Target, a DUF3850 domain-containing protein from Listeria booriae: MVIYSIVVSGEEFDAITTGQKKAIVRLAERIYLPGDLLVLQYVFANMLFMQTAMMVTDVATIENTGYVVLSIEKHTCDYCKKGLDPYLMKLSGGDRYHADCLEKMKKERIVQRKAPAYEVGKCSCGKRFIVKKKQEYGAIHCEDCRLEQVMDDYYVGSPDELKDRHNSYE

Starting minibinder, 83 residues: MSEEKLEELKEIGMEAVKKVPSKKVEIFFKKYGDKLEVHVFAEKIKENIYKVRLYIFNPDGDFNLGVMLVIDSKKRKVVPLPQ

Co-folded model of the target and the binder:
């Protein structure tokens, strides 16, 4: 995931942020991918700038022009669905969160793990696995997804407690 | 930095944001008003001069706004952005 800053006019800022404009045409001077972020910046009277983040959902080339069409949508937290600044976000399991939203999710996972009998777990990826032993109690991810949680740490720096919670599943 | 200073900088900054000629900003403040959730971050650059960032969220979660500006706290107003 790459974050690009784009300076826009006040009219373009309004058109995009009100939902009238759902795509941006850019010169393909760089490789854009779905999941990249576009930070729209509107500078007012050299006194302040405002910004909001859009996520690239699709990249289409315009043949023989050197331009691409970037389909965009609002960048939001996957827990609360409110707007999310890319420089304040936390990544977990490929999803994006406010720090306090991620803490709420961790607390909810702990409560859920303590409630059920251990029989069959279902990973967020859809894979089912057997939780037979007490030391496996509270496991909510298959082994493969647990490895992917480590990858989330590299994007936003040291994540909060997700790494530590592997140790707390006992 | 004291919470009193942060609140002062937040008030000055929010007044400046309300004056921006943007239809999105106008609708955003008109619909939500004082129900907006605002997070303030400030860094002192030099005596009485602060770089301020505001992160403004609406209750519906359909839009967020990041704002950066420079405040002279003695004059209680926004000054031009550095080069």
């Amino acid at each position: 995931m790459v974050i690009y800053s784009i300076v826009v006019s006040g009219e373009e800022f309004d058109a995009i942020t009100t939902g009238q404009k759902k795509a941006i045409v850019r010169l393909a001077e760089r490789i854009y991918l779905p999941g990249d972020l576009l930070v729209l910046q509107y500078v007012f009277a050299n006194m302040l700038f405002m910004q909001t983040a859009m996520m690239v959902t699709d990249v289409a080339t315009i043949e023989n022009t050197g331009y691409v069409v970037l389909s965009i949508e609002k960048h939001t937290c996957d827990y609360c669905k409110k707007g999310l600044d890319p420089y304040l976000m936390k990544l977990s399991g490929g999803d994006r969160y406010h720090a306090d939203c991620l803490e709420k999710m961790k607390k909810e996972r702990i409560v859920q793990r303590k409630a059920p009998a251990y029989e069959v777990g279902k990973c967020s990826c859809g894979k089912r696995f057997i939780v037979k032993k007490k030391q496996e109690y509270g496991a909510i991810h298959c082994e493969d997804c647990r490895l992917e949680q480590v990858m989330d740490d590299y994007y936003v720096g040291s994540p909060d407690e997700l790494k530590d919670r592997h140790n707390s599943y006992e | 930095m004291s919470e009193e200073k942060l609140e002062e900088l937040k008030e000055i900054g929010m007044e400046a944001v309300k004056k921006v000629p943007s239809k999105k900003v106008e609708i955003f403040f008109k619909k939500y008003g004082d129900k907006l959730e605002v997070h303030v971050f400030a860094e002192k650059i030099k005596e009485n001069i602060y770089k301020v960032r505001l992160y403004i969220f609406n209750p519906d979660g359909d839009f967020n706004l990041g704002v950066m500006l420079v405040i002279d706290s003695k004059k209680r107003k926004v000054v031009p952005l550095p080069q």

The site centres on an exposed, largely hydrophobic stretch of the target from Phe44 to Thr52. The binder's third strand pairs with it, with backbone hydrogen bonds from binder Asn64, Gly66 and Met68 to target Thr52, Gln51 and Phe49. The binder's second helix meets a target helix bearing Phe13, Asp14 and Thr17, and its second strand reaches target Asp85 and Leu88.

All structures and outcomes here are computed predictions, untested by experiment. Each variant makes replacements in the baseline, the best binder up to that point.

## Variant 1: K19N, F63L, L81M

Binder Lys19, in the first helix, only grazes target Phe44. In the loops, binder Phe63 rests on target Phe13, Thr17 and Thr52, while binder Leu81 lies against target Asn46, Met47 and Leu48 and bonds to the Asn46 backbone.

Predicted affinity for this set is compromised, and the baseline stays. The variant cannot be placed reliably on the target, so its contacts are unknown. Losing the broad ring of Phe63 may cost packing, but its effect cannot be separated from the others.

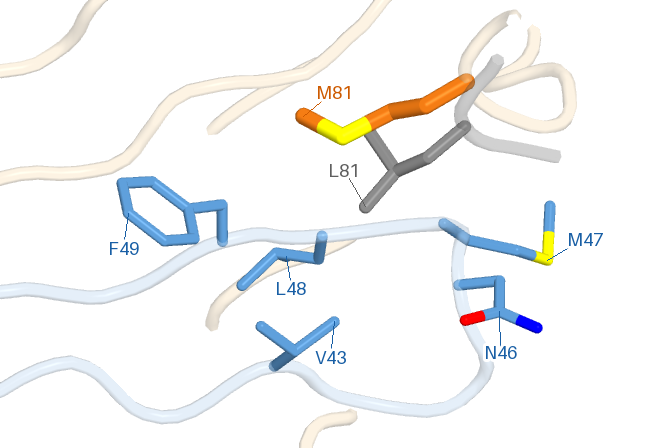
L81M beside target Asn46, Met47 and Leu48, with the old side chain gray, the new one orange and target residues blue. The close-ups each come from a single predicted structure, whose polar contacts are dashed; a bond that most other predictions lack is treated as absent in the text.

## Variant 2: L65T, V79A

Leu65, on the binder's pairing strand, lies against target Met50. Binder Val79, in a loop, just brushes target Met47.

In the prediction, the pair seems to diminish affinity sharply, and it is dropped. No dependable binding position emerges. Threonine is shorter and more polar than leucine and probably covers the methionine poorly, though V79A may contribute.

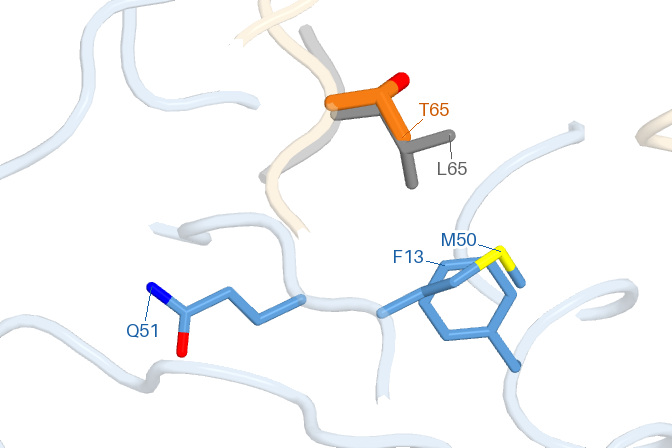
L65T overlaid on the baseline pose, near target Phe13, Met50 and Gln51.

## Variant 3: P21W, L81M

Binder Pro21, in the loop before the second helix, sits on target Phe44. Binder Leu81 contacts target Asn46 through Leu48.

For this variant, predicted affinity falls relative to the baseline, which is kept. The arrangement of the complex is uncertain. Tryptophan may be too bulky here, or the loop may need proline's rigidity. L81M, shared with variant 1, is also a possible cause.

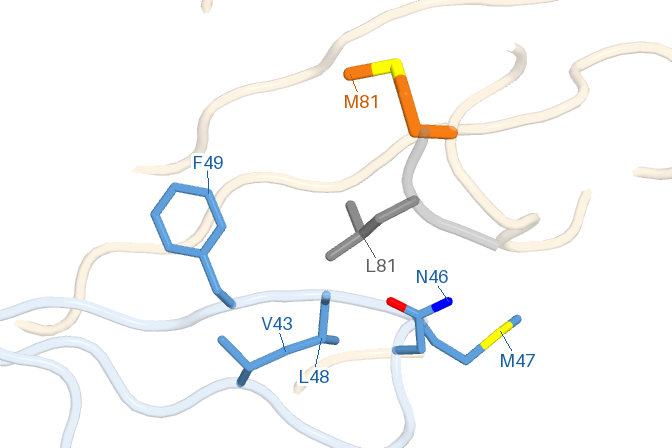
L81M overlaid on the baseline pose, with target Asn46 through Phe49.

## Variant 4: V67N, L81V

Val67, on the binder's pairing strand, lightly touches target Leu48, Phe49 and Met50. Binder Leu81 covers neighbouring target Asn46 through Leu48.

Swapped into the baseline, these replacements impair predicted binding and are discarded. There is no trustworthy pose to inspect. Plausibly, asparagine is too polar for this greasy surface, and valine has too little reach at position 81.

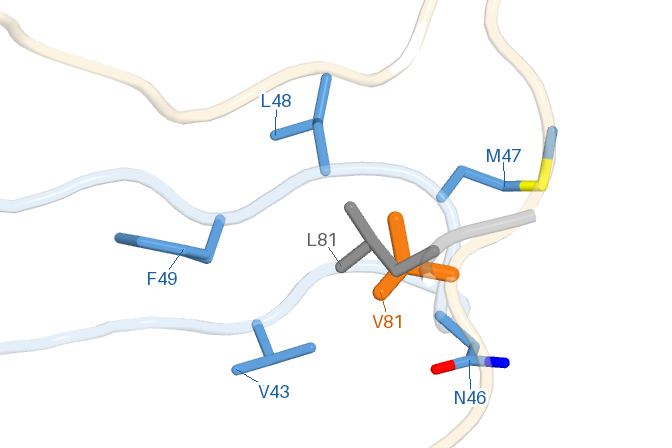
L81V overlaid on the baseline pose, beside target Asn46, Met47 and Leu48.

## Variant 5: Y55H, P59Q, G61N

Tyr55, on the binder's second strand, leans on target Asp85 and Leu88. In the following loop, binder Pro59 skims target Lys82, and binder Gly61 skims target Thr76 and Lys81 through Gly83.

Predicted affinity for this combination is improved, and all three replacements enter the baseline. His55 hydrogen-bonds to target Asp85. Gln59 has no lasting contact, and Asn61 only grazes target Lys82, Gly83 and His98. Giving the aspartate a polar partner is the likeliest benefit, although the loop replacements could help by altering backbone shape.

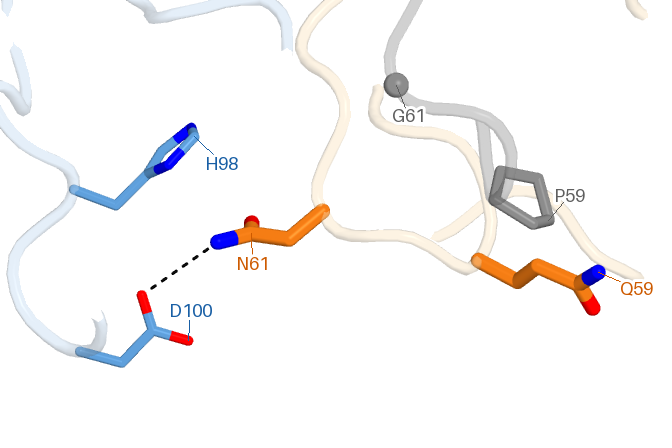
G61N and P59Q near target His98 and Asp100, with the old binder overlaid on the new pose.

## Variant 6: V20F, Q83L

Binder Val20, in the loop after the first helix, nestles among target Phe44, Leu48 and Met50. The binder's last residue, Gln83, hardly reaches target Asn46.

These replacements seem to diminish modelled affinity greatly, and neither is kept. The binder finds no well-defined position. A phenyl ring may overfill a space that suits valine, even though both are hydrophobic, but Q83L cannot be excluded.

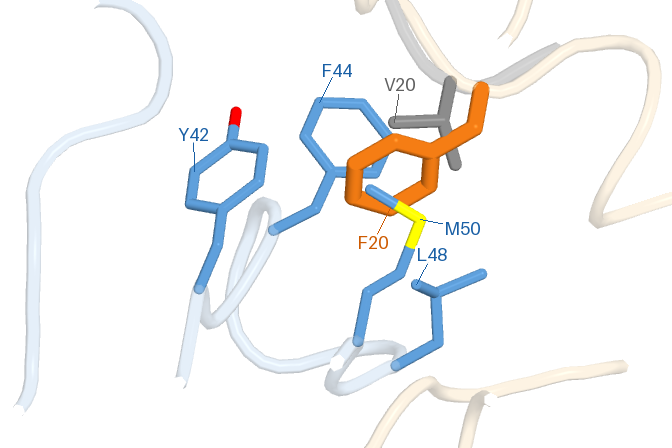
V20F overlaid on the baseline pose, among target Tyr42, Phe44, Leu48 and Met50.

## Variant 7: K24Y, M68N

Lys24, in the binder's second helix, lies on target Thr17 and bonds to its backbone, while its own backbone bonds to target Asp14. Binder Met68 pairs with target Phe49 and rests against it.

For this variant, predicted affinity rises, and it becomes the baseline. Tyr24 keeps the Asp14 bond, covers target Phe13, Thr17 and Thr52, and hydrogen-bonds to Thr52. Asn68 preserves both the pairing and the packing with Phe49. Elsewhere, target Leu48 trades binder Val20 and Leu81 for Val17, and binder Val67 settles on target Met50. Tyrosine's ring and hydroxyl appear well matched to a patch of phenylalanine and threonines, though neither replacement is tested alone.

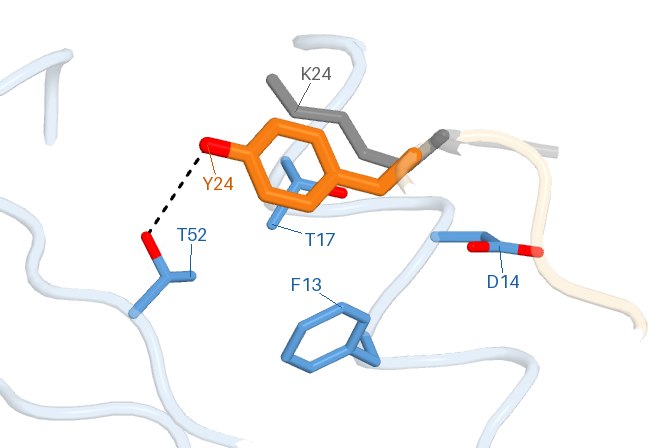
K24Y with target Phe13, Asp14, Thr17 and Thr52.

## Variant 8: V40I, L81F

Val40, on the binder's first strand, has no persistent target contact. Binder Leu81 now rests on target Asn46 and Met47, still bonded to the Asn46 backbone.

Swapped into the baseline, the pair boosts predicted binding and is carried forward. Phe81 retains those contacts and extends to target Leu48, Phe49, Ser158 and Pro159. Binder Lys51 and Asn68 also meet target Gly157, and Asn68 bonds to the backbone of target Val156. The ring probably helps by bridging the target's strand and this loop. Ile40 stays off the interface, so any effect it has is likely indirect.

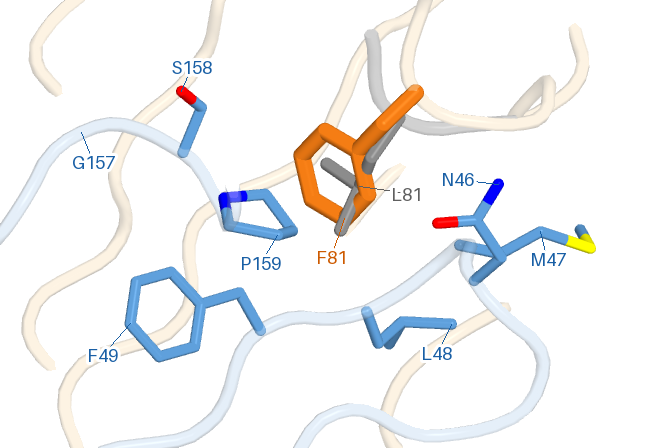
L81F with target Asn46 through Phe49 and Gly157 through Pro159, the old binder overlaid on the new pose.

## Variant 9: E43R, P80K

Glu43, on the binder's first strand, makes no regular contact with the target. Binder Pro80, in the terminal loop, sits against target Met47.

Predicted affinity for this pair is severely compromised, and the baseline stands. The binder adopts a different pose, in which Arg43 touches target Met151 and forms a salt bridge with target Asp152, while Lys80 has no stable partner. The new ion pair apparently cannot make up for the changed pose and lost proline packing.

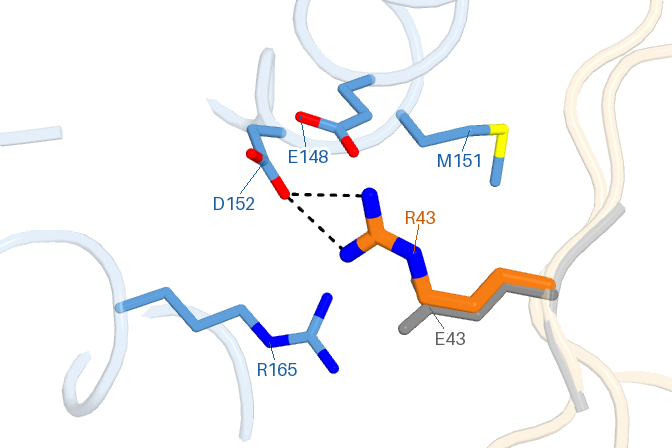
E43R near target Glu148, Met151, Asp152 and Arg165, with the old binder overlaid on the new pose.

## Variant 10: N58D, P80G, F81L

Binder Asn58 is a loop residue off the interface. Binder Pro80 contacts target Met47, and binder Phe81 spans target Asn46 through Phe49, Ser158 and Pro159.

The set seems to diminish computed affinity and is not retained. Asp58 remains unengaged, and Gly80 only brushes target Asn46 and Met47. Leu81 still covers target Asn46 through Phe49 but loses the backbone bond and the reach to Ser158 and Pro159. Binder Lys51 and Asn68 also leave target Gly157. A more flexible loop with a smaller side chain probably weakens the bridge seen in variant 8.

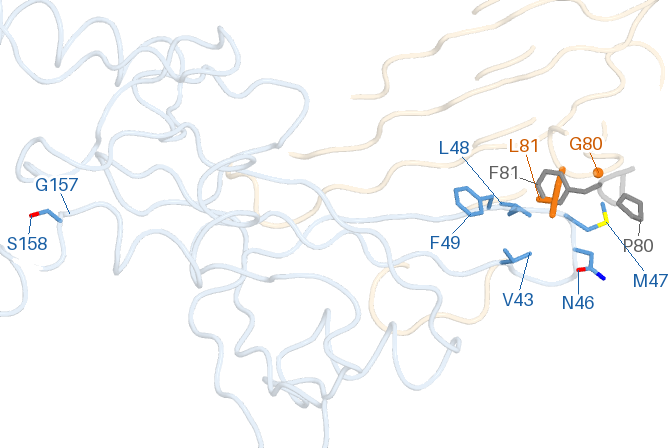
F81L and P80G with target Asn46 through Phe49, Gly157 and Ser158.

## Variant 11: V67E, L69I, Q83G

On the binder's pairing strand, Val67 contacts target Leu48 and Met50, and Leu69 also meets Leu48. Binder Gln83 grazes target Asp160.

For this variant, predicted affinity falls steeply, leaving the baseline unchanged. No credible complex is obtained. Burying a charge against leucine and methionine is the likeliest problem, consistent with polar V67N in variant 4, although both come with other replacements.

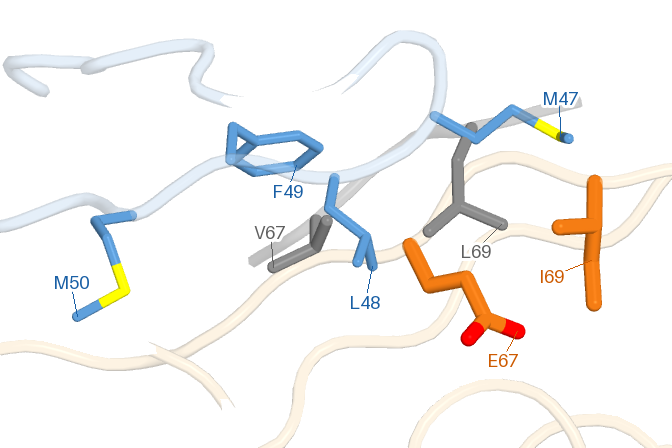
V67E and L69I beside target Met47, Leu48, Phe49 and Met50.

## Variant 12: S22R, D60R, Q83M

Binder Ser22, just before the second helix, hydrogen-bonds to target Asp14. Binder loop residues Asp60 and Gln83 have only glancing contact with target Gly83 and Asp160, respectively.

Swapped into the baseline, this set strongly impairs predicted binding and is dropped. Arg22 forms a salt bridge with target Asp14 and touches target Gly10 and Tyr42. Arg60 skims target Lys82, and Met83 is free. The pose shifts, adding hydrogen bonds elsewhere but taking binder Ala16 and Val17 off target Leu48. Accommodating the long arginine at 22 may come at the expense of hydrophobic packing.

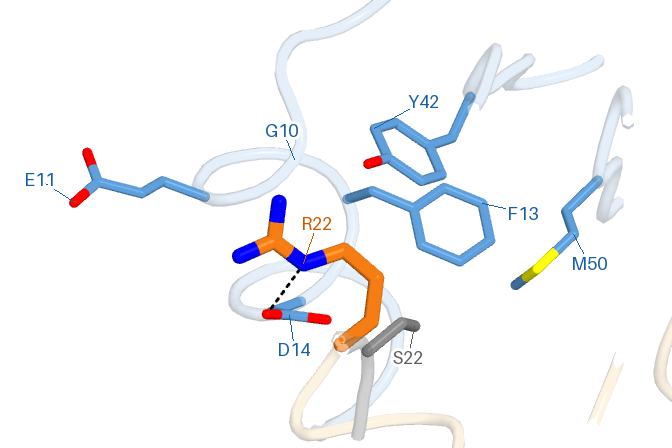
S22R with target Gly10, Asp14 and Tyr42.

## Variant 13: E7K, P80K

Glu7, in the binder's first helix, has no sustained target contact. Binder Pro80 rests on target Met47.

Predicted affinity for these replacements is heavily compromised, so the baseline remains. Lys7 finds no partner, and Lys80 scarcely reaches Met47. The binder shifts, separating its Ala16 and Val17 from target Leu48 and its Lys51 from target Gly157. Together with variant 9, this suggests that proline's rigid ring helps position the wider interface.

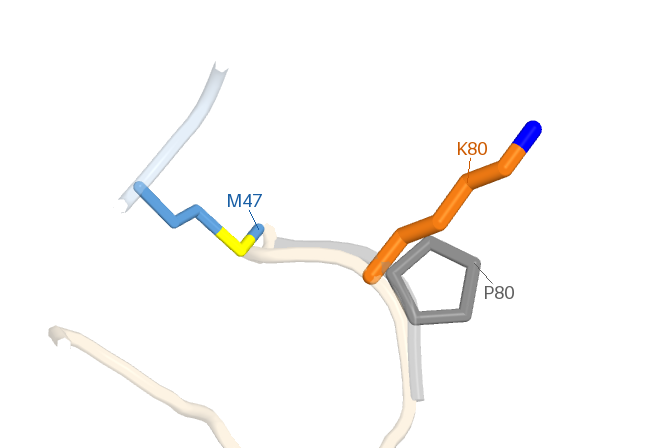
P80K near target Met47, with the old binder overlaid on the new pose.

## Variant 14: K10R, R53Q

Lys10, in the binder's first helix, lies outside the interface. Arg53, on its second strand, lies against target Tyr155.

The pair seems to diminish predicted affinity markedly and is set aside. Neither new residue holds a target contact. Binder His55 also loses its hydrogen bond and packing with Tyr155, and binder Lys51 leaves target Gly157. Since K10R is conservative, the likelier cause is losing the long, flat-ended arginine that suits an aromatic partner.

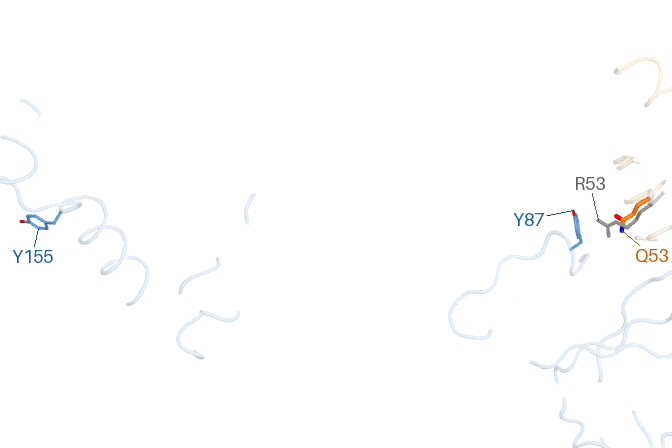
R53Q with target Tyr87 and Tyr155.

## Variant 15: V38I, P80K

Val38, on the binder's first strand, does not consistently touch the target. Binder Pro80 contacts target Met47.

For this variant, expected affinity falls far below the baseline, and neither replacement is kept. Neither Ile38 nor Lys80 engages the target. In a shifted pose, binder Tyr24 gains target Tyr42 and Phe44, and binder Asp60 forms a salt bridge with target Lys82. However, binder Val20 loses target Phe44 and Met50, and binder Ala16 loses target Leu48. P80K accompanies a large predicted loss with three different partners, making it the probable cause.

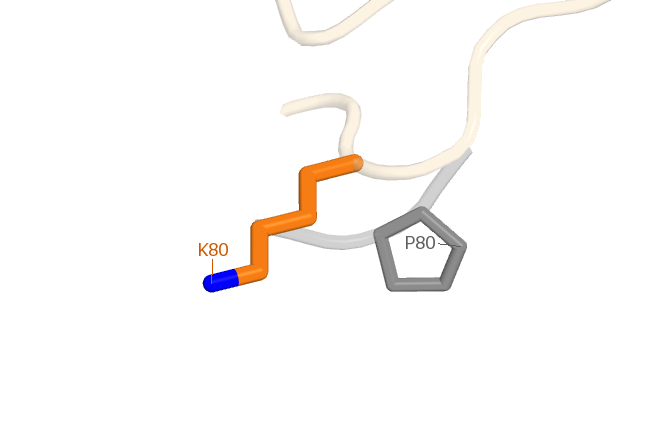
P80K with the old binder overlaid on the new pose and no target residue near enough to draw.

## Overall result

The best design is variant 8, carrying K24Y, V40I, Y55H, P59Q, G61N, M68N and L81F. It is predicted to bind far better than the start, with a well-defined interface.

Final sequence: MSEEKLEELKEIGMEAVKKVPSKYVEIFFKKYGDKLEVHIFAEKIKENIYKVRLHIFNQDNDFNLGVNLVIDSKKRKVVPFPQ

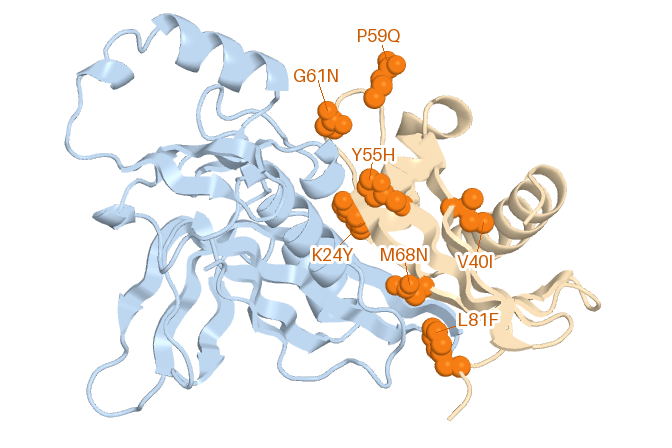
The final complex, with the target pale blue, the binder pale orange and side chains that differ from the start as orange spheres.

## What the target wants from a binder

The predictions favor a binder strand, positions 64 to 68, paired with target Phe49 through Thr52. Around it, compact hydrophobic side chains at binder positions 16, 17, 20, 21, 25, 65, 67 and 69 cover target Phe44, Leu48 and Met50.

Aromatic residues are favored at the edges: binder Tyr24 on target Phe13 and Thr17, and binder Phe81 between the target's strand and its Ser158 and Pro159, with binder Pro80 seated on target Met47. The favored polar contacts are binder Ser22 with target Asp14, His55 with target Asp85 and Tyr155, and Asn68 with the target Val156 backbone, alongside binder Arg53 lying on Tyr155.

The predictions disfavor polar or charged residues at binder positions 65 and 67, bulky ones at 20 through 22, glutamine at 53, and lysine or glycine at 80. Because every variant combines replacements, these preferences are inferences. New salt bridges bring no predicted net gain here when the binder moves and gives up hydrophobic packing.